Interviewer: The target is a GNAT family acetyltransferase, possibly one domain of it: MMSEIEYKEIHEFTKEDLQDLFLSVEWSSGHFPEKLQIAMRNFETVISAWDGDKLVGMICAMDDGIMTAYVHYLLVRPEYQDKGIGKELVLRVKEIYKDYLRIVVVGYDEEIGFYENCGFEKADDASPLFITDLWT

The starting binder is a nanobody: QVQLQESGGGLVQAGGSLRLSCAASGTTFSSNPWGWYRQAPGKQREWVAGISTSGSTYYADFVKGRFTISRDNAKNTVFLQMNSLKPEDTAVYYCNREITFPYTGTRPWGKGTQVTVSS

Predicted starting complex, target first:
Amino acid sequence: MMSEIEYKEIHEFTKEDLQDLFLSVEWSSGHFPEKLQIAMRNFETVISAWDGDKLVGMICAMDDGIMTAYVHYLLVRPEYQDKGIGKELVLRVKEIYKDYLRIVVVGYDEEIGFYENCGFEKADDASPLFITDLWT
Amino acid sequence: QVQLQESGGGLVQAGGSLRLSCAASGTTFSSNPWGWYRQAPGKQREWVAGISTSGSTYYADFVKGRFTISRDNAKNTVFLQMNSLKPEDTAVYYCNREITFPYTGTRPWGKGTQVTVSS
């Protein structure tokens, strides 16, 4: 029964919790739960959503301490989507970074409406550029 | 909007082979990693195999060398070659884009393609 979602600002997670959450949304990083543990310890901001002992969502950001925050992980377990958890995670990050010059995310085109509803604006004349295999 | 159409399933005897195909549209196929998943009756959907944008391949442990994932970027298609099929491989098979950036909405899925392996 989902009655109350608890939000935590912790950096320590089990490999099992991270893998279960990431693979629930088909995020390839879930294939590397040991690396995810290291990443969670190193992100400046990690906010996780919990239904009792079950990890149901999270948002993670890197920052430079003063000007720019970059959100890389934002995900919500499918059974818990469309219940406001994703928006709540973003709002908590926005409060933490309210005095920063910018919060940046790279999102899929079909998700732009969600981010705009959270207050982001799509860049018109800039593109993300990668050196990656786009596997994780 | 991503649209996915799986094909190539069928009925096959144990030890047999099938080749699945998945045509994808509504996204830049070559710029994304792709995966195959399966769901047997009464079970959760489980990951089977993945292929990166450069063609690196990854497999669930139960595959044990029996399946090969591949992609043809010119045809916007990902394939799963399944050899040495076992009755426990019976499931509906699905493809999807693997997520590597934030995604908070409902993931699109195709209708899948049924694979049935008789003993």
């Amino acid at each position: 029964m989902m009655s109350e979602i608890e939000y935590k600002e912790i950096h320590e997670f089990t490999k099992e919790d991270l893998q279960d959450l990431f693979l629930s949304v088909e995020w390839s990083s879930g294939h590397f739960p040991e690396k995810l543990q290291i990443a969670m310890r190193n992100f400046e901001t990690v906010i996780s959503a919990w239904d009792g002992d079950k990890l149901v969502g999270m948002i993670c950001a890197m920052d430079d301490g003063i000007m720019t925050a970059y959100v890389h992980y934002l995900l919500v377990r499918p059974e818990y989507q469309d219940k406001g958890i994703g928006k709540e995670l973003v709002l908590r990050v926005k409060e933490i970074y309210k005095d920063y010059l910018r919060i940046v995310v790279v999102g899929y085109d079909e998700e732009i409406g969600f981010y705009e509803n959270c207050g982001f604006e799509k860049a018109d004349d800039a593109s993300p550029l990668f050196i990656t295999d786009l596997w994780t | 909007q991503v649209q996915l159409q799986e094909s190539g399933g069928g009925l096959v005897q144990a030890g047999g082979s099938l080749r699945l195909s998945c045509a994808a549209s509504g996204t830049t196929f070559s710029s994304n990693p792709w995966g195959w998943y399966r769901q047997a009756p009464g079970k959760q959907r489980e990951w089977v195999a993945g292929i990166s944008t450069s063609g690196s391949t990854y497999y669930a442990d139960f595959v044990k060398g029996r399946f090969t994932i591949s992609r043809d970027n010119a045809k916007n298609t990902v394939f799963l070659q399944m050899n040495s099929l076992k009755p426990e491989d019976t499931a509906v098979y699905y493809c999807n884009r693997e997520i590597t950036f934030p995604y908070t909405g409902t993931r699109p899925w195709g209708k899948g393609t049924q694979v049935t392996v008789s003993s």

Where do they meet?

Designer: The binder's CDR3 lies among the target's Trp27, Leu74, Tyr108 and Glu111, while CDR2 meets target Asp133 to Trp135. Numbering is sequential along each chain, without an antibody scheme. Every structure and outcome here is computed, and none is measured. Each round mutates the best binder so far, the reference.

Interviewer: Does p.Thr100Met, in CDR3, leave less predicted affinity than the start?

Designer: No, it holds more and becomes the reference. Methionine keeps the backbone hydrogen bond to target Tyr108 and the contact with Trp135, and trades Thr136 for Phe130. A longer, nonpolar side chain probably suits these aromatic neighbours, though CDR2's contacts also shift.

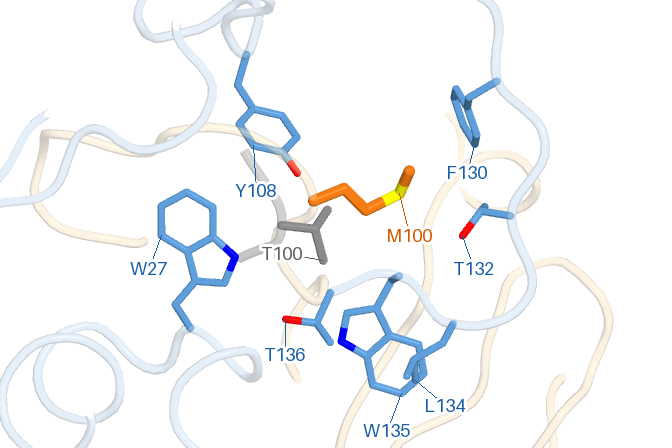
p.Thr100Met near target Tyr108, Phe130 and Trp135, with the old side chain gray, the new one orange and target residues blue. Each close-up shows one of several predicted models, with close polar atoms joined by dashes; the text counts only contacts that most of the models share.

Interviewer: Is p.Tyr58Asn, in CDR2, modelled as tighter, looser or the same?

Designer: Looser, so tyrosine stays. Its ring lies against target Leu134 and Trp135, whereas asparagine reaches only Trp135. The small amide likely covers this hydrophobic patch less well.

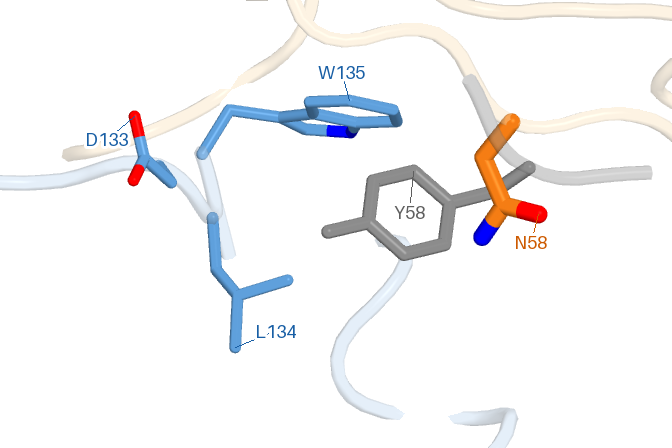
p.Tyr58Asn beside target Asp133, Leu134 and Trp135.

Interviewer: Does p.Arg97Tyr, at the base of CDR3, retain, exceed or fall short of the reference's predicted binding?

Designer: It falls far short and is dropped. Arginine rests against target Tyr108 and forms a salt bridge with Glu110. The variant cannot be placed reliably, so its contacts are unknown, but losing the charge is a plausible cause.

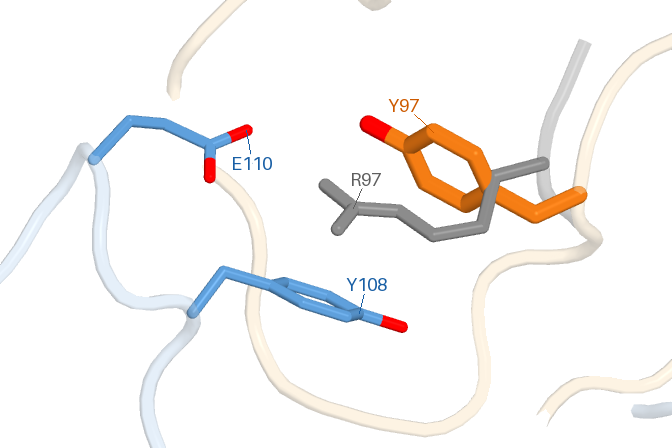
p.Arg97Tyr with target Tyr108 and Glu110.

Interviewer: Is less affinity expected with p.Thr104Ile, in CDR3?

Designer: No, more, and it joins the reference. Threonine touches target Leu74 and hydrogen-bonds to Glu111. Isoleucine gives up the side-chain bond, keeps the backbone one, and nestles against Leu74, Glu111 and Phe114. This spot seems to value hydrophobic bulk above a hydroxyl.

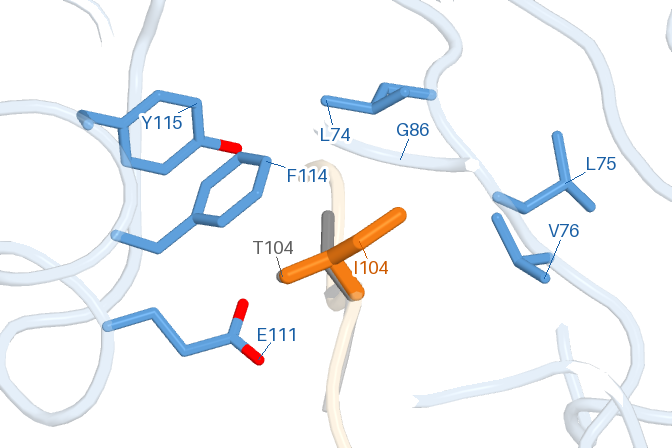
p.Thr104Ile among target Leu74, Glu111 and Phe114.

Interviewer: What is the predicted verdict on p.Pro102Asn/p.Tyr103Leu, in mid-CDR3?

Designer: Much looser, so neither is kept. Asparagine gains hydrogen bonds to the target backbone at Val71, Tyr73, Leu74 and Val106, but loses proline's contact with Trp27. Leucine keeps target Tyr108 and Glu111 but loses Glu110. The new bonds may not repay burying a polar group and loosening the loop, though the two mutations' effects cannot be separated.

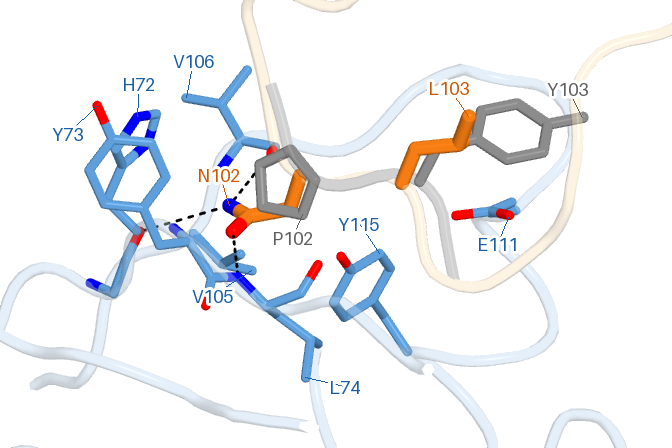
p.Pro102Asn/p.Tyr103Leu near target Val71, His72, Tyr73, Leu74, Val106 and Glu111.

Interviewer: How does p.Phe101Tyr, also in CDR3, compare in modelled binding?

Designer: It roughly retains it, and the reference stands. Both rings meet target Val106 and Tyr108, with the same backbone bond to Tyr108. Tyrosine loses the Phe130 contact, and its hydroxyl finds no evident partner.

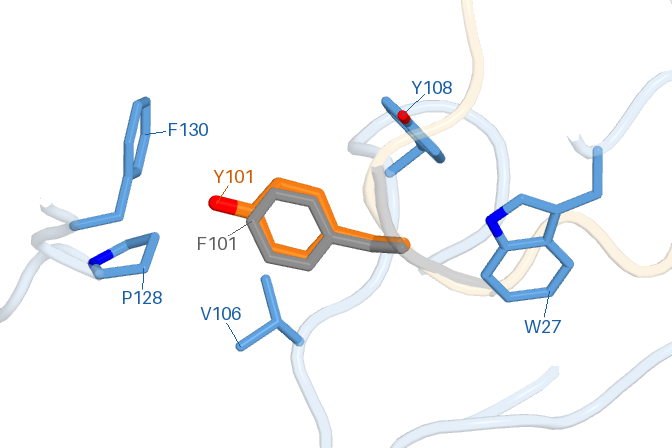
p.Phe101Tyr beside target Val106, Tyr108 and Phe130.

Interviewer: Does p.Arg97Asn/p.Arg107Leu, at both ends of CDR3, lower predicted affinity?

Designer: Yes, greatly, and both arginines stay. In the reference, Arg97 pairs with target Glu110, and Arg107 hydrogen-bonds to the backbone of target Val25. The variant has no dependable modelled position. Removing positive charge near acidic residues may be responsible, but this round cannot apportion the loss.

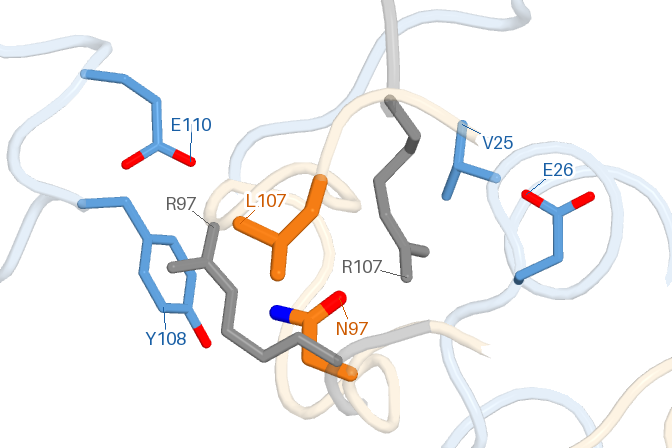
p.Arg97Asn/p.Arg107Leu laid onto the earlier design's pose, with target Val25, Glu26, Tyr108 and Glu110.

Interviewer: Tighter, looser or the same in the prediction for p.Phe101Leu/p.Tyr103Thr?

Designer: Looser, and the pair is discarded. Leucine keeps phenylalanine's target partners. Threonine still touches target Tyr108 and hydrogen-bonds to Leu74 and Glu111, but no longer lies against Glu110 and Glu111 as tyrosine does. Losing aromatic surface may be the cost, at either position or both.

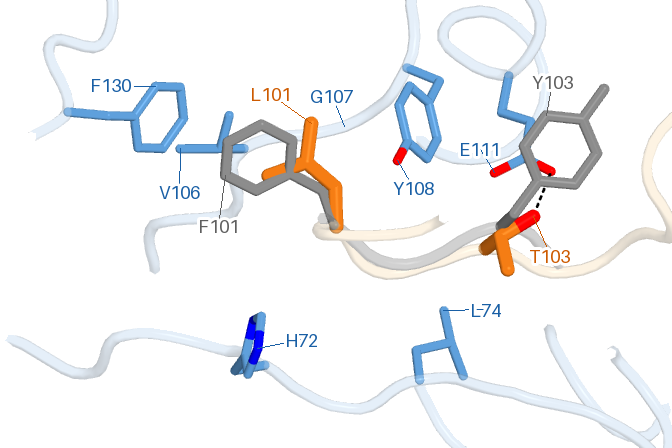
p.Phe101Leu/p.Tyr103Thr among target Leu74, Val106, Tyr108, Glu111 and Phe130.

Interviewer: Does p.Gly50Val, in CDR2, match, exceed or trail the reference's computed binding?

Designer: It about matches it, so glycine stays. Valine presses against target Trp135, which glycine only grazes, but binder Ser52 and Glu98 lose touch with that ring. The gain and losses may cancel.

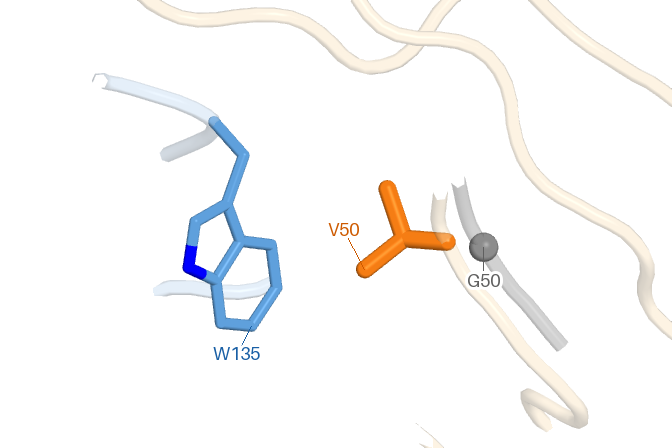
p.Gly50Val beside target Trp135.

Interviewer: Does p.Arg107Ala leave less predicted affinity?

Designer: Yes, far less, and it is rejected. Alanine cannot make arginine's hydrogen bond to the backbone of target Val25 and only brushes Glu26. Binder Met100 and Pro102 also lose contacts, suggesting that this arginine helps seat the whole loop.

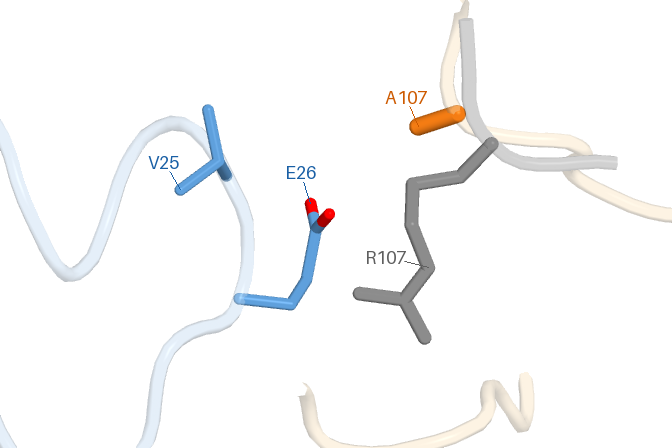
p.Arg107Ala with target Val25 and Glu26.

Interviewer: And the modelled verdict on p.Arg97Leu?

Designer: Looser, so the reference is unchanged. Leucine has no charge to offer target Glu110 and hardly reaches Tyr108. Together with the tyrosine result, this suggests that the position needs arginine's charge and reach.

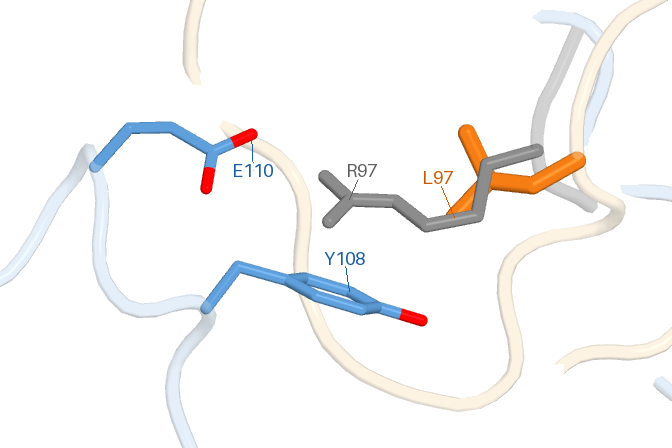
p.Arg97Leu with target Tyr108 and Glu110.

Interviewer: Where does p.Ile99Leu/p.Thr106Gln, in CDR3, stand against the reference's predicted binding?

Designer: It exceeds it, and both are carried forward. Leucine keeps isoleucine's contacts with target Trp27 and Tyr108 and adds a backbone hydrogen bond to Trp27. Glutamine keeps threonine's bonds to target Gln81, rests against that residue, and bonds to the backbone of Pro78. Its longer reach may help, but this round cannot credit either mutation alone.

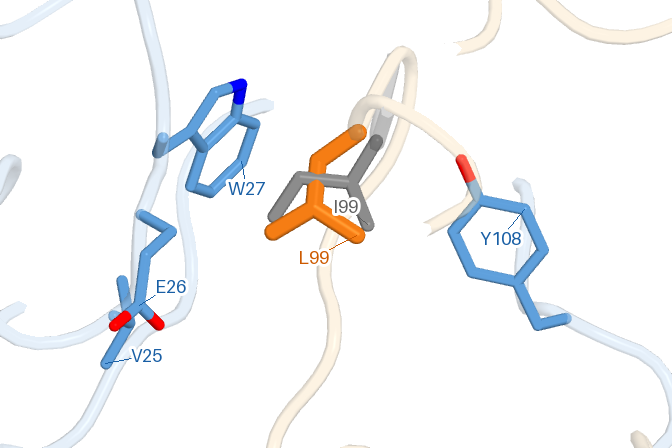
The p.Ile99Leu half of the pair, near target Trp27 and Tyr108.

Interviewer: Is affinity expected to drop with p.Leu99Val/p.Arg107Tyr?

Designer: Yes, sharply, and neither is kept. The shorter valine loses target Tyr108, though it gains contact with Glu26. Tyrosine loses arginine's bonds to the backbone of target Val25 and Glu26, and merely skims Glu110. That echoes the alanine result, although valine may contribute.

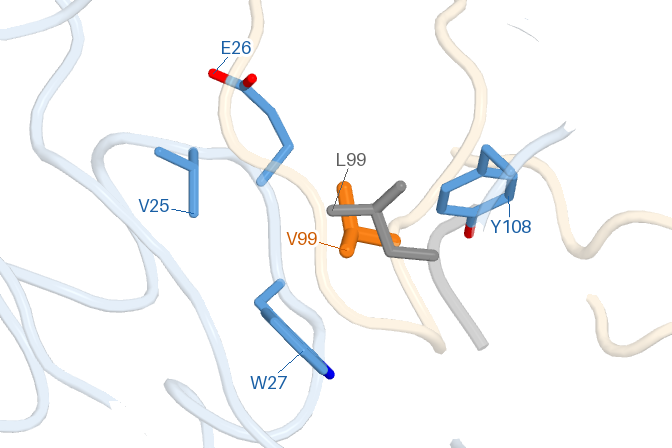
The p.Leu99Val half of the pair, near target Glu26, Trp27 and Tyr108.

Interviewer: Is p.Gly105Val, in CDR3, computed to be tighter, looser or the same?

Designer: Much looser, so glycine remains. Valine keeps the backbone bond to target Glu111 and adds side-chain contact with it, so the contacts don't explain the loss. Perhaps the loop needs a backbone shape that glycine adopts more easily.

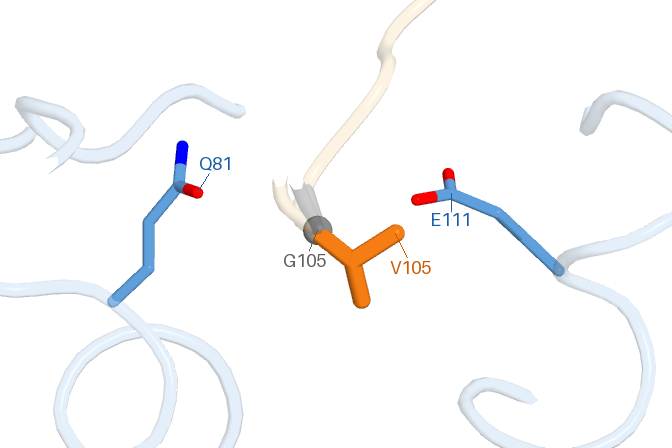
p.Gly105Val between target Gln81 and Glu111.

Interviewer: Does p.Ser52Arg/p.Leu99Ile, spanning CDR2 and CDR3, retain, exceed or fall short of the reference's predicted binding?

Designer: It falls short and is set aside. Arginine bonds to the backbone of target Asp133 and touches Leu134, but loses serine's contact with Trp135. Binder Ser56 and Tyr58 lose their bonds to Asp133, perhaps through crowding. Isoleucine loses the backbone bond to target Trp27, so either mutation could be responsible.

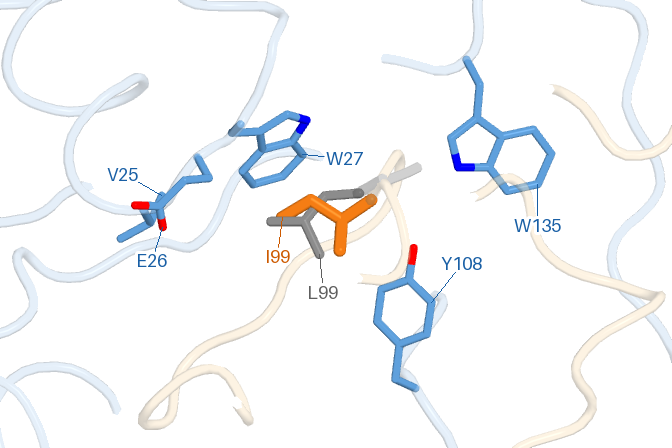
The p.Leu99Ile half of the pair, near target Trp27 and Tyr108.

Interviewer: Which design comes out best overall?

Designer: The one carrying p.Ile99Leu/p.Thr100Met/p.Thr104Ile/p.Thr106Gln. It is predicted to bind far better than the start, with moderate confidence in the modelled interface.

Its sequence is: QVQLQESGGGLVQAGGSLRLSCAASGTTFSSNPWGWYRQAPGKQREWVAGISTSGSTYYADFVKGRFTISRDNAKNTVFLQMNSLKPEDTAVYYCNRELMFPYIGQRPWGKGTQVTVSS

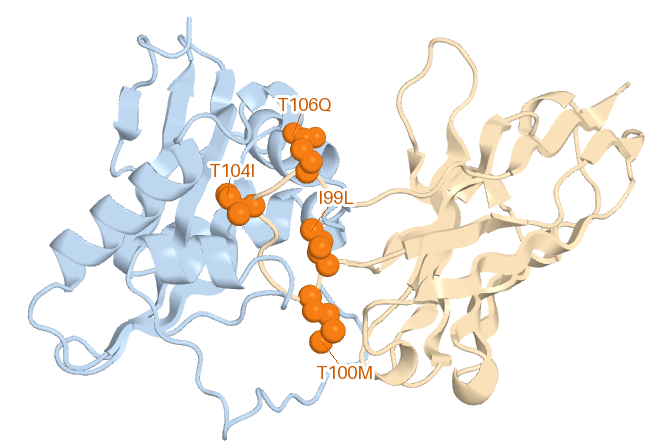
The whole final complex, with the target pale blue, the binder pale orange and side chains that differ from the start as orange spheres.

Interviewer: What does this target want from a binder?

Designer: The predictions favor a largely hydrophobic CDR3 flanked by arginines: binder Arg97 for target Glu110, and binder Arg107 for the backbone of target Val25 and Glu26. Between them, they favor methionine at 100 against target Phe130 and Trp135, isoleucine at 104 against Leu74 and Phe114, and glycine at 105. Phenylalanine and tyrosine serve about equally at 101. Binder Leu99 with Gln106, and Pro102 with Tyr103, are supported only as pairs.

In CDR2, they favor the ring of Tyr58 against target Leu134 and Trp135, with serines bonding to Asp133. They argue against replacing either arginine, putting valine at 105, or assuming that extra hydrogen bonds will make up for lost ring contacts.